A minibinder for a Rhodococcus ImmA/IrrE family metallo-endopeptidase

The starting design is a 66-residue minibinder that sets its first strand and first helix against an ImmA/IrrE family metallo-endopeptidase from Rhodococcus. All structures and binding effects here are computed, and none is measured.

Target sequence: MRELEDLAGANGIAILEGNLPAGERGRWYPGPRIIILQADMPTDWTITALSHELGHATHNHDMSTTDARIHSRQEREADEYAARLLIDPIVFEETERLYSSDTATLAHHLCVTPHLIRVWREMMLREKEGSKRWRLSSLTRQRRG

Starting design: NPSDRIEVFIAGITLDFESDEDLERFANKYSKASRRYKERRGSDEPLSKEELQEVTVQGYADFKNA

Here is the predicted structure of the unmutated complex.
């Protein structure tokens, strides 16, 4: 948590707490550069929410869009940012080996939400699929050294 | 609209907004008030709880009177 607060501060972002509309856990306000987090959440939910909102900030997302495809892309990018920030691939594999492949168990031990575990898995599957579909001209050189 | 309401907690004060637009207006005034306060006191040190409360009250009053 302190590391995330330091990251926000280094980027000129203020973190506040409050009560957001039902179902919301965080919001990013690009104009004033403020993140508001839902108060009284468990630590893993708060860390995940803050990381997600930092994803919006890092990508300079325009939160006023009404286009559903743009909105969905922005949310996916923010989720993937949070997953890359909070989940170490080596720690993830080690945790699976020591405890379980169960999503809830992994979320508990990695101190993130179950949703973020699913995001992580989808990212890894997509990256593996992308590598298989890589063109031969892209494959010929340095990546195999 | 009650489904759009946002509460923000600053220095023990609950601030209530009916929309994102209102919150953004407040946030801009709050940022300016905080900056002005630090300039007057001649220091960039973080505001104390009492200083933060004073800045928050002033920023919210400015928002309400706009």
């Amino acid at each position: 948590m302190r590391e995330l607060e330091d990251l926000a501060g280094a980027n000129g972002i203020a973190i506040l707490e409050g009560n957001l509309p039902a179902g919301e856990r965080g919001r990013w306000y690009p104009g004033p550069r403020i993140i508001i987090l839902q108060a009284d959440m468990p630590t893993d939910w708060t860390i995940t929410a803050l990381s997600h909102e930092l994803g919006h900030a890092t990508h300079n997302h325009d939160m006023s869009t009404t286009d559903a495809r743009i909105h969905s892309r922005q949310e996916r990018e923010a989720d993937e940012y949070a997953a890359r920030l909070l989940i170490d691939p080596i720690v993830f594999e080690e945790t699976e080996r020591l405890y379980s492949s169960d999503t809830a168990t992994l979320a508990h031990h990695l101190c993130v939400t179950p949703h973020l575990i699913r995001v992580w898995r989808e990212m890894m599957l997509r990256e593996k699929e992308g590598s298989k579909r890589w063109r031969l001209s892209s494959l010929t050189r340095q990546r195999r050294g | 609209n009650p489904s759009d309401r946002i509460e923000v907690f600053i220095a023990g004060i609950t601030l209530d907004f009916e929309s994102d637009e209102d919150l953004e207006r407040f946030a801009n005034k709050y940022s300016k008030a905080s900056r002005r306060y630090k300039e007057r006191r001649g220091s960039d040190e973080p505001l104390s709880k009492e200083e933060l409360q004073e800045v928050t009250v002033q920023g919210y009053a400015d928002f309400k009177n706009a």

On the binder strand, E7 and F9 form backbone hydrogen bonds with target N19 and E17, respectively, while V8 and I10 rest on target L16. On the binder helix, D20 forms a salt bridge with target R27 and a hydrogen bond with target Y29. Binder L23 and E24 also lie against that tyrosine, and binder A27 meets target P32. Each candidate mutates the parent, meaning the best binder so far.

The first candidate has I to E at position 6, where the isoleucine grazes target N19, L20, P21, R27, Y29 and I36. It underperforms in silico. The binder adopts a different pose, with no stable contact for the glutamate. A charge may be poorly suited to this partly nonpolar surface.

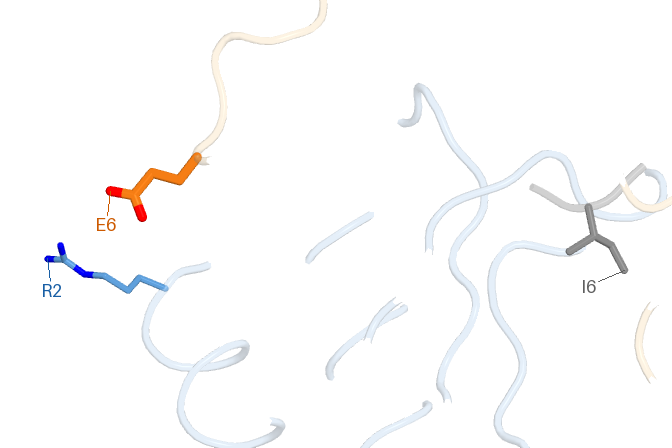
I to E at position 6 with target R2, the old binder overlaid on the new pose; the old side chain is gray, the new one orange and target residues blue. These views use one predicted model apiece and draw its polar contacts as dashes; some don't hold up in repeat predictions, and the text doesn't count them.

Next, E to Q at position 7 is paired with F to K at position 9. The glutamate contacts target N19, and the phenylalanine covers target E17, G18, N19 and A39. Predicted binding is greatly reduced, and no reliable pose emerges. Losing the ring could be responsible, but this pair cannot separate the mutations.

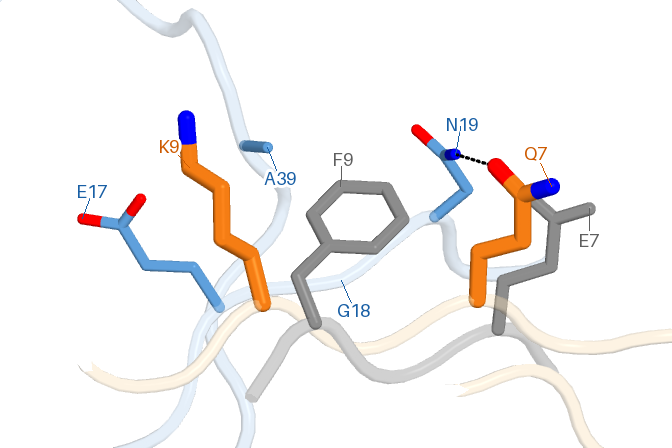
F to K at position 9 and E to Q at position 7, with target E17, G18, N19 and A39.

Another candidate combines S to I at position 3, a loop site that brushes target P21, with E to Q at position 7, against target N19. It outperforms in silico and becomes the parent. The isoleucine finds no lasting contact and the glutamine keeps the glutamate's interactions, so contacts do not explain the gain.

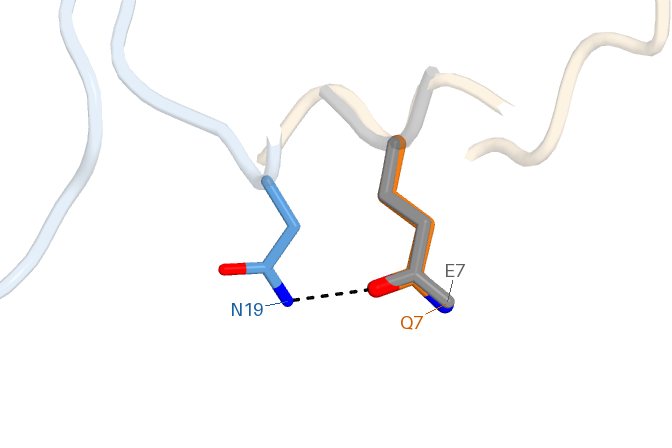
E to Q at position 7, with target N19.

In the helix, L to R at position 23 replaces a leucine seated on target Y29 and I36. The mutation is predicted to be severely damaging. The binder can no longer be placed with confidence, probably because a long, charged side chain fits badly on this hydrophobic patch.

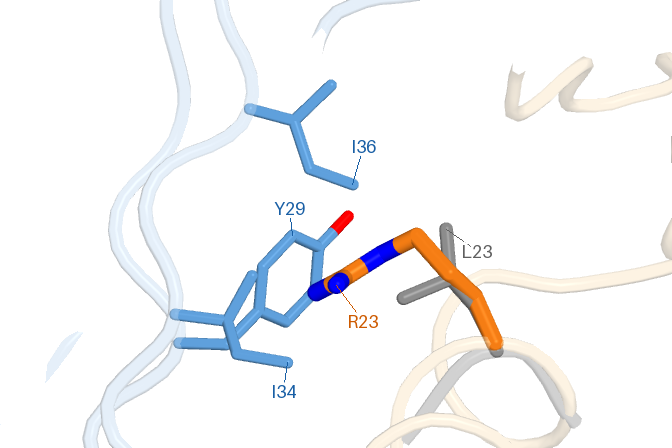
L to R at position 23, overlaid on the parent's pose, with target Y29, I34 and I36.

F to S at position 9 removes the ring lying across target E17, G18, N19 and A39. Predicted binding is sharply reduced, with no dependable pose. Serine could in principle make the same backbone hydrogen bond, which suggests that the ring's packing helps hold the strand in place.

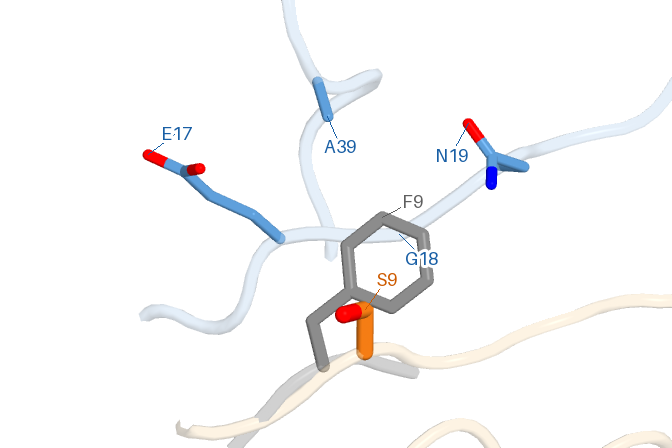
F to S at position 9, with target E17, G18, N19 and A39.

S to Q at position 31 lengthens a helix residue that only just reaches target P32 and I34. Predicted binding is improved, and the mutation is carried forward. The glutamine hydrogen-bonds to the backbone of target P32 and leans on target I34, which binder A27 now also contacts. The extra reach likely bridges a gap that serine leaves open.

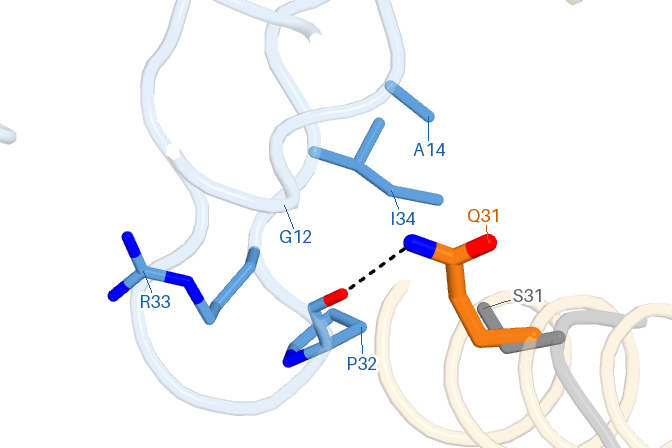
S to Q at position 31, with target G12, A14, P32, R33 and I34.

V to Y at position 8 comes with F to Y at position 9. The valine sits on target L16, and the phenylalanine on target E17 through N19 and A39. This candidate underperforms badly in silico. The pose shifts, neither tyrosine holds a contact, and binder Q7 loses its hydrogen bonds and packing with target N19. Added bulk or polarity at either site may disrupt the strand pairing.

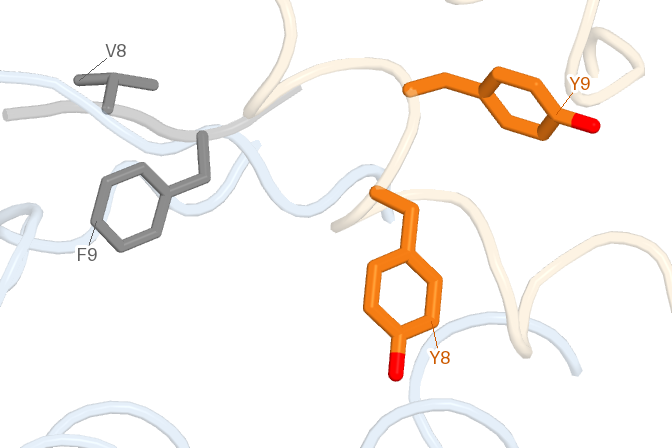
V to Y at position 8 and F to Y at position 9, the old binder overlaid on the new pose, with no target residue near enough to draw.

I to R at position 10 changes the other strand residue resting on target L16. Predicted binding is reduced. In an altered pose, the arginine lies against target E17 and forms a salt bridge with it, which apparently does not repay the lost hydrophobic contact.

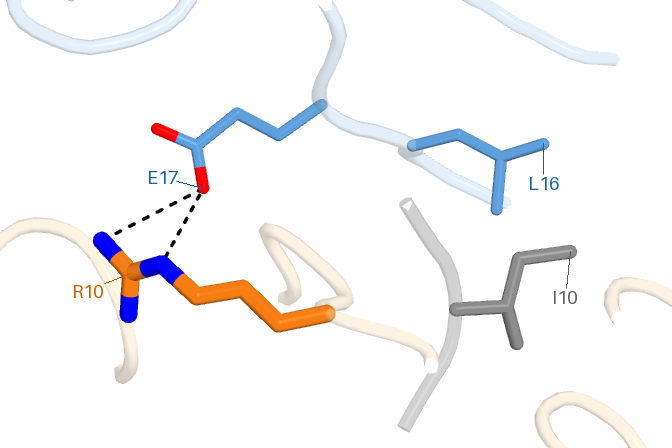
I to R at position 10, with target L16 and E17.

The next candidate carries F to L at position 9, over target E17 through N19 and A39, and Y to H at position 30, which skims target L16 and I34. It underperforms the parent in silico. The leucine keeps only the backbone bond to target E17, and the histidine has no stable contact. Binder A27 and Q31 also come off target I34, and binder N28 off target P32. Looser packing is the likely cause, and either mutation could contribute.

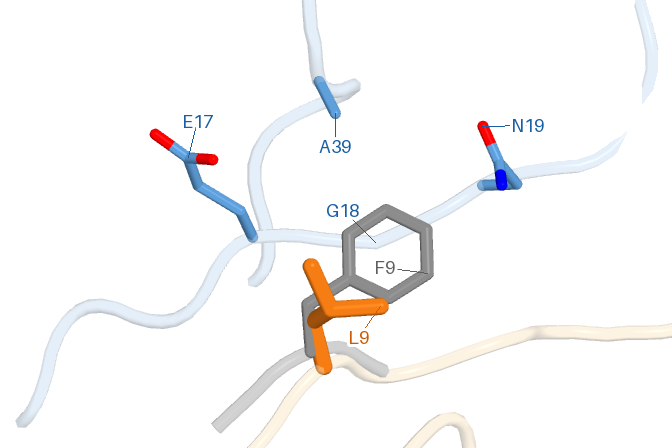
F to L at position 9, with target E17, G18, N19 and A39.

Q to A at position 31 trims the side chain that bonds to the target P32 backbone and touches target I34. This is predicted to be damaging. The alanine scarcely reaches target P32, and binder A27 loses target I34. Like serine, alanine seems too short here.

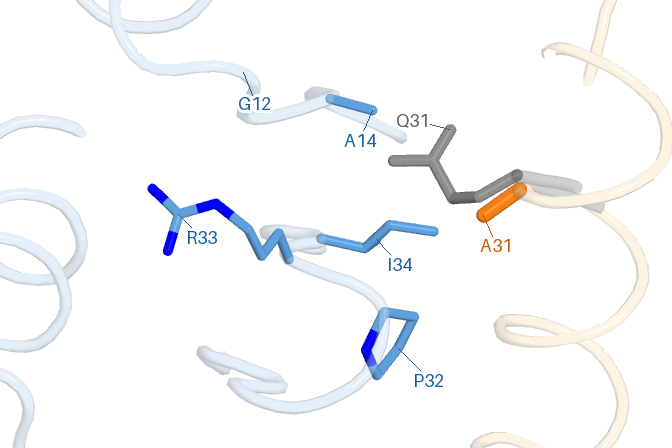
Q to A at position 31, with target G12, A14, P32, R33 and I34.

Q to K at position 7 replaces a residue that lies against target N19 and hydrogen-bonds to it. The candidate underperforms by a wide margin in silico. Only the backbone bond survives there, although binder I6 gains contact with target L20. Glutamate and glutamine side chains can both accept a hydrogen bond from asparagine, whereas lysine cannot, which may account for the drop.

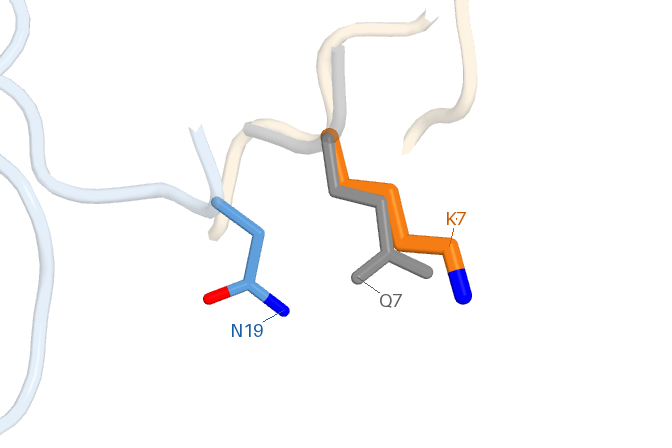
Q to K at position 7, with target N19.

A to L at position 27 enlarges a helix residue touching target P32 and I34. The mutation is predicted to be advantageous, and this candidate becomes the parent. The leucine keeps both contacts and adds target Y29 and I36, while binder E24 gives up a contact with target P32. The larger side chain probably fills the hydrophobic patch more completely.

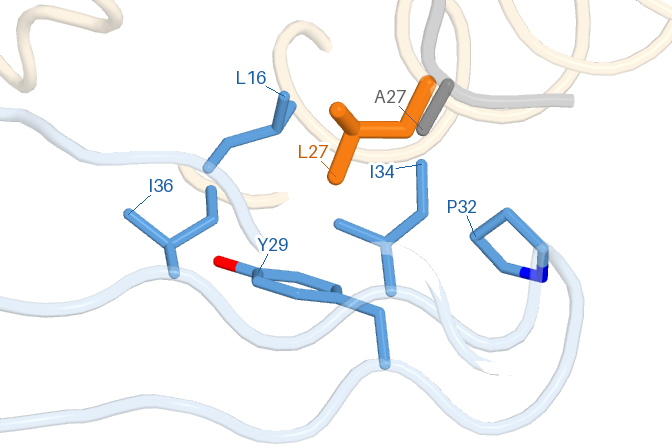
A to L at position 27, with target L16, Y29, P32, I34 and I36.

I to S at position 3 restores the starting residue where isoleucine has no consistent target contact. Predicted binding is essentially unchanged, and the parent keeps its isoleucine. The serine only brushes target P21. The earlier gain from the paired mutations therefore probably comes from glutamine at position 7.

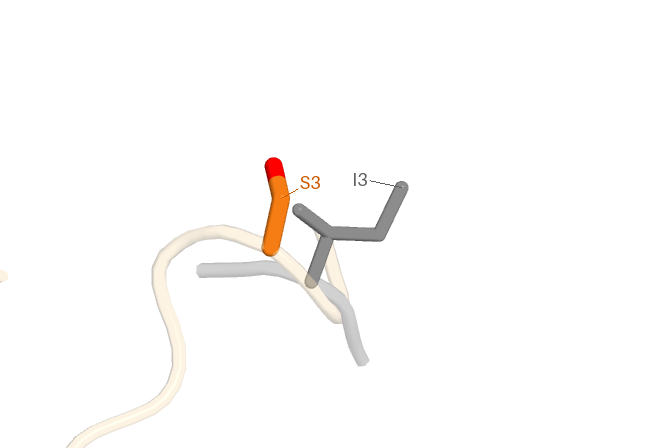
I to S at position 3, with no target residue near enough to draw.

E to W at position 24 is combined with Y to E at position 30. In the parent, these residues rest on target Y29 and I34, respectively. Predicted binding is strongly reduced. The tryptophan spreads over target Y29, G31 and P32, but the glutamate holds no contact, and packing is lost between binder Q7 and target N19 and between binder Q31 and target I34. Either mutation may unsettle the wider interface.

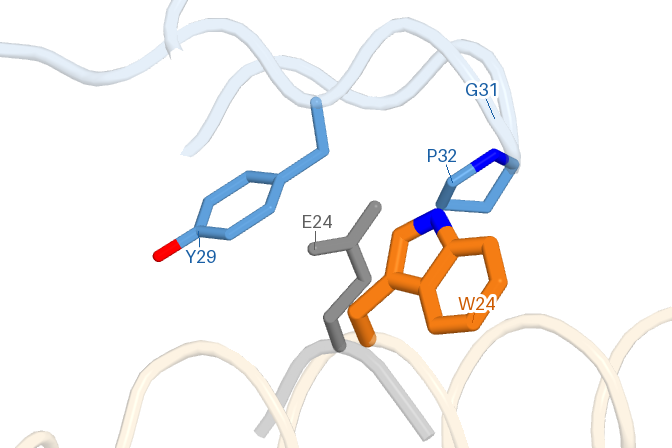
E to W at position 24, with target Y29, G31 and P32.

K to E at position 32 reverses the charge of a helix residue with no persistent target contact. It is predicted to be tolerated, with about the same result as the parent, which is retained. The glutamate also stays clear of the target, presumably why the charge matters little.

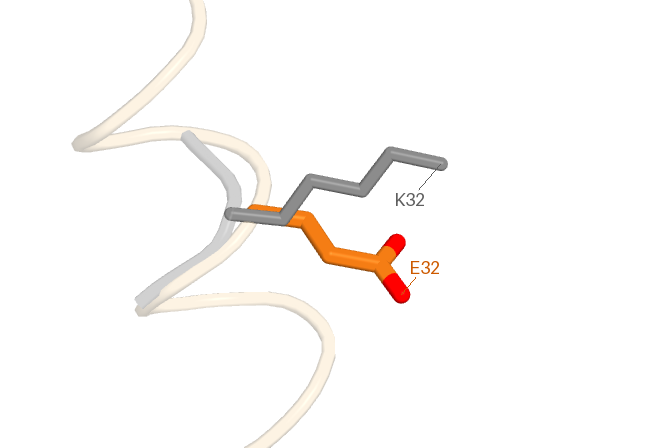
K to E at position 32, with no target residue near enough to draw.

I to M at position 6 and V to F at position 8 alter residues lying on target P21 and L16, respectively. Together they are predicted to be highly damaging. The methionine touches target P21 and R27, and the phenylalanine moves onto target I36. Binder Q7 and F9 lose packing with target N19 and E17, and binder D20 loses its hydrogen bond to target Y29. The new side chains may crowd the strand, though neither is tested alone.

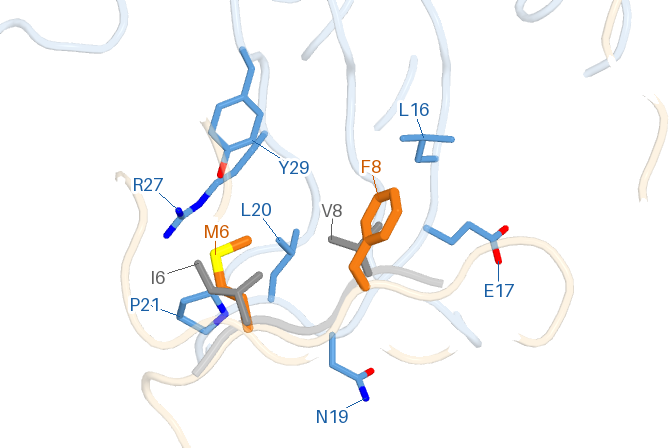
I to M at position 6 and V to F at position 8, with target L16, E17, N19, L20, P21, R27 and Y29.

The best design carries S to I at position 3, E to Q at position 7, A to L at position 27 and S to Q at position 31. It far outperforms the start in silico, and its interface is predicted with confidence.

Final design: NPIDRIQVFIAGITLDFESDEDLERFLNKYQKASRRYKERRGSDEPLSKEELQEVTVQGYADFKNA

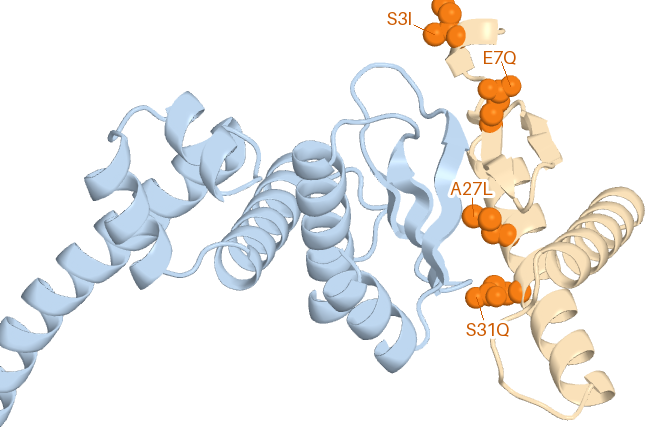
The final complex, with the target pale blue, the binder pale orange and side chains that differ from the start as orange spheres.

The predictions favor a binder strand paired with the backbone of target E17 and N19, with glutamine at position 7 to hydrogen-bond to that asparagine and phenylalanine at position 9 to cover the adjacent surface. Branched hydrophobic residues at binder positions 6, 8 and 10 suit target P21 and L16. On the helix, they favor leucines at positions 23 and 27 over target Y29 and I36, and glutamine at position 31 to reach the target P32 backbone. Binder D20 keeps its salt bridge with target R27 but is never varied, while binder positions 3 and 32 tolerate the changes tried.

The predictions disfavor glutamate at binder position 6, lysine at 7, arginine at 10 or 23, and small side chains at 9 or 31. Aromatic residues at position 8 and replacement of binder Y30 also look unfavorable, although that evidence comes only from paired mutations.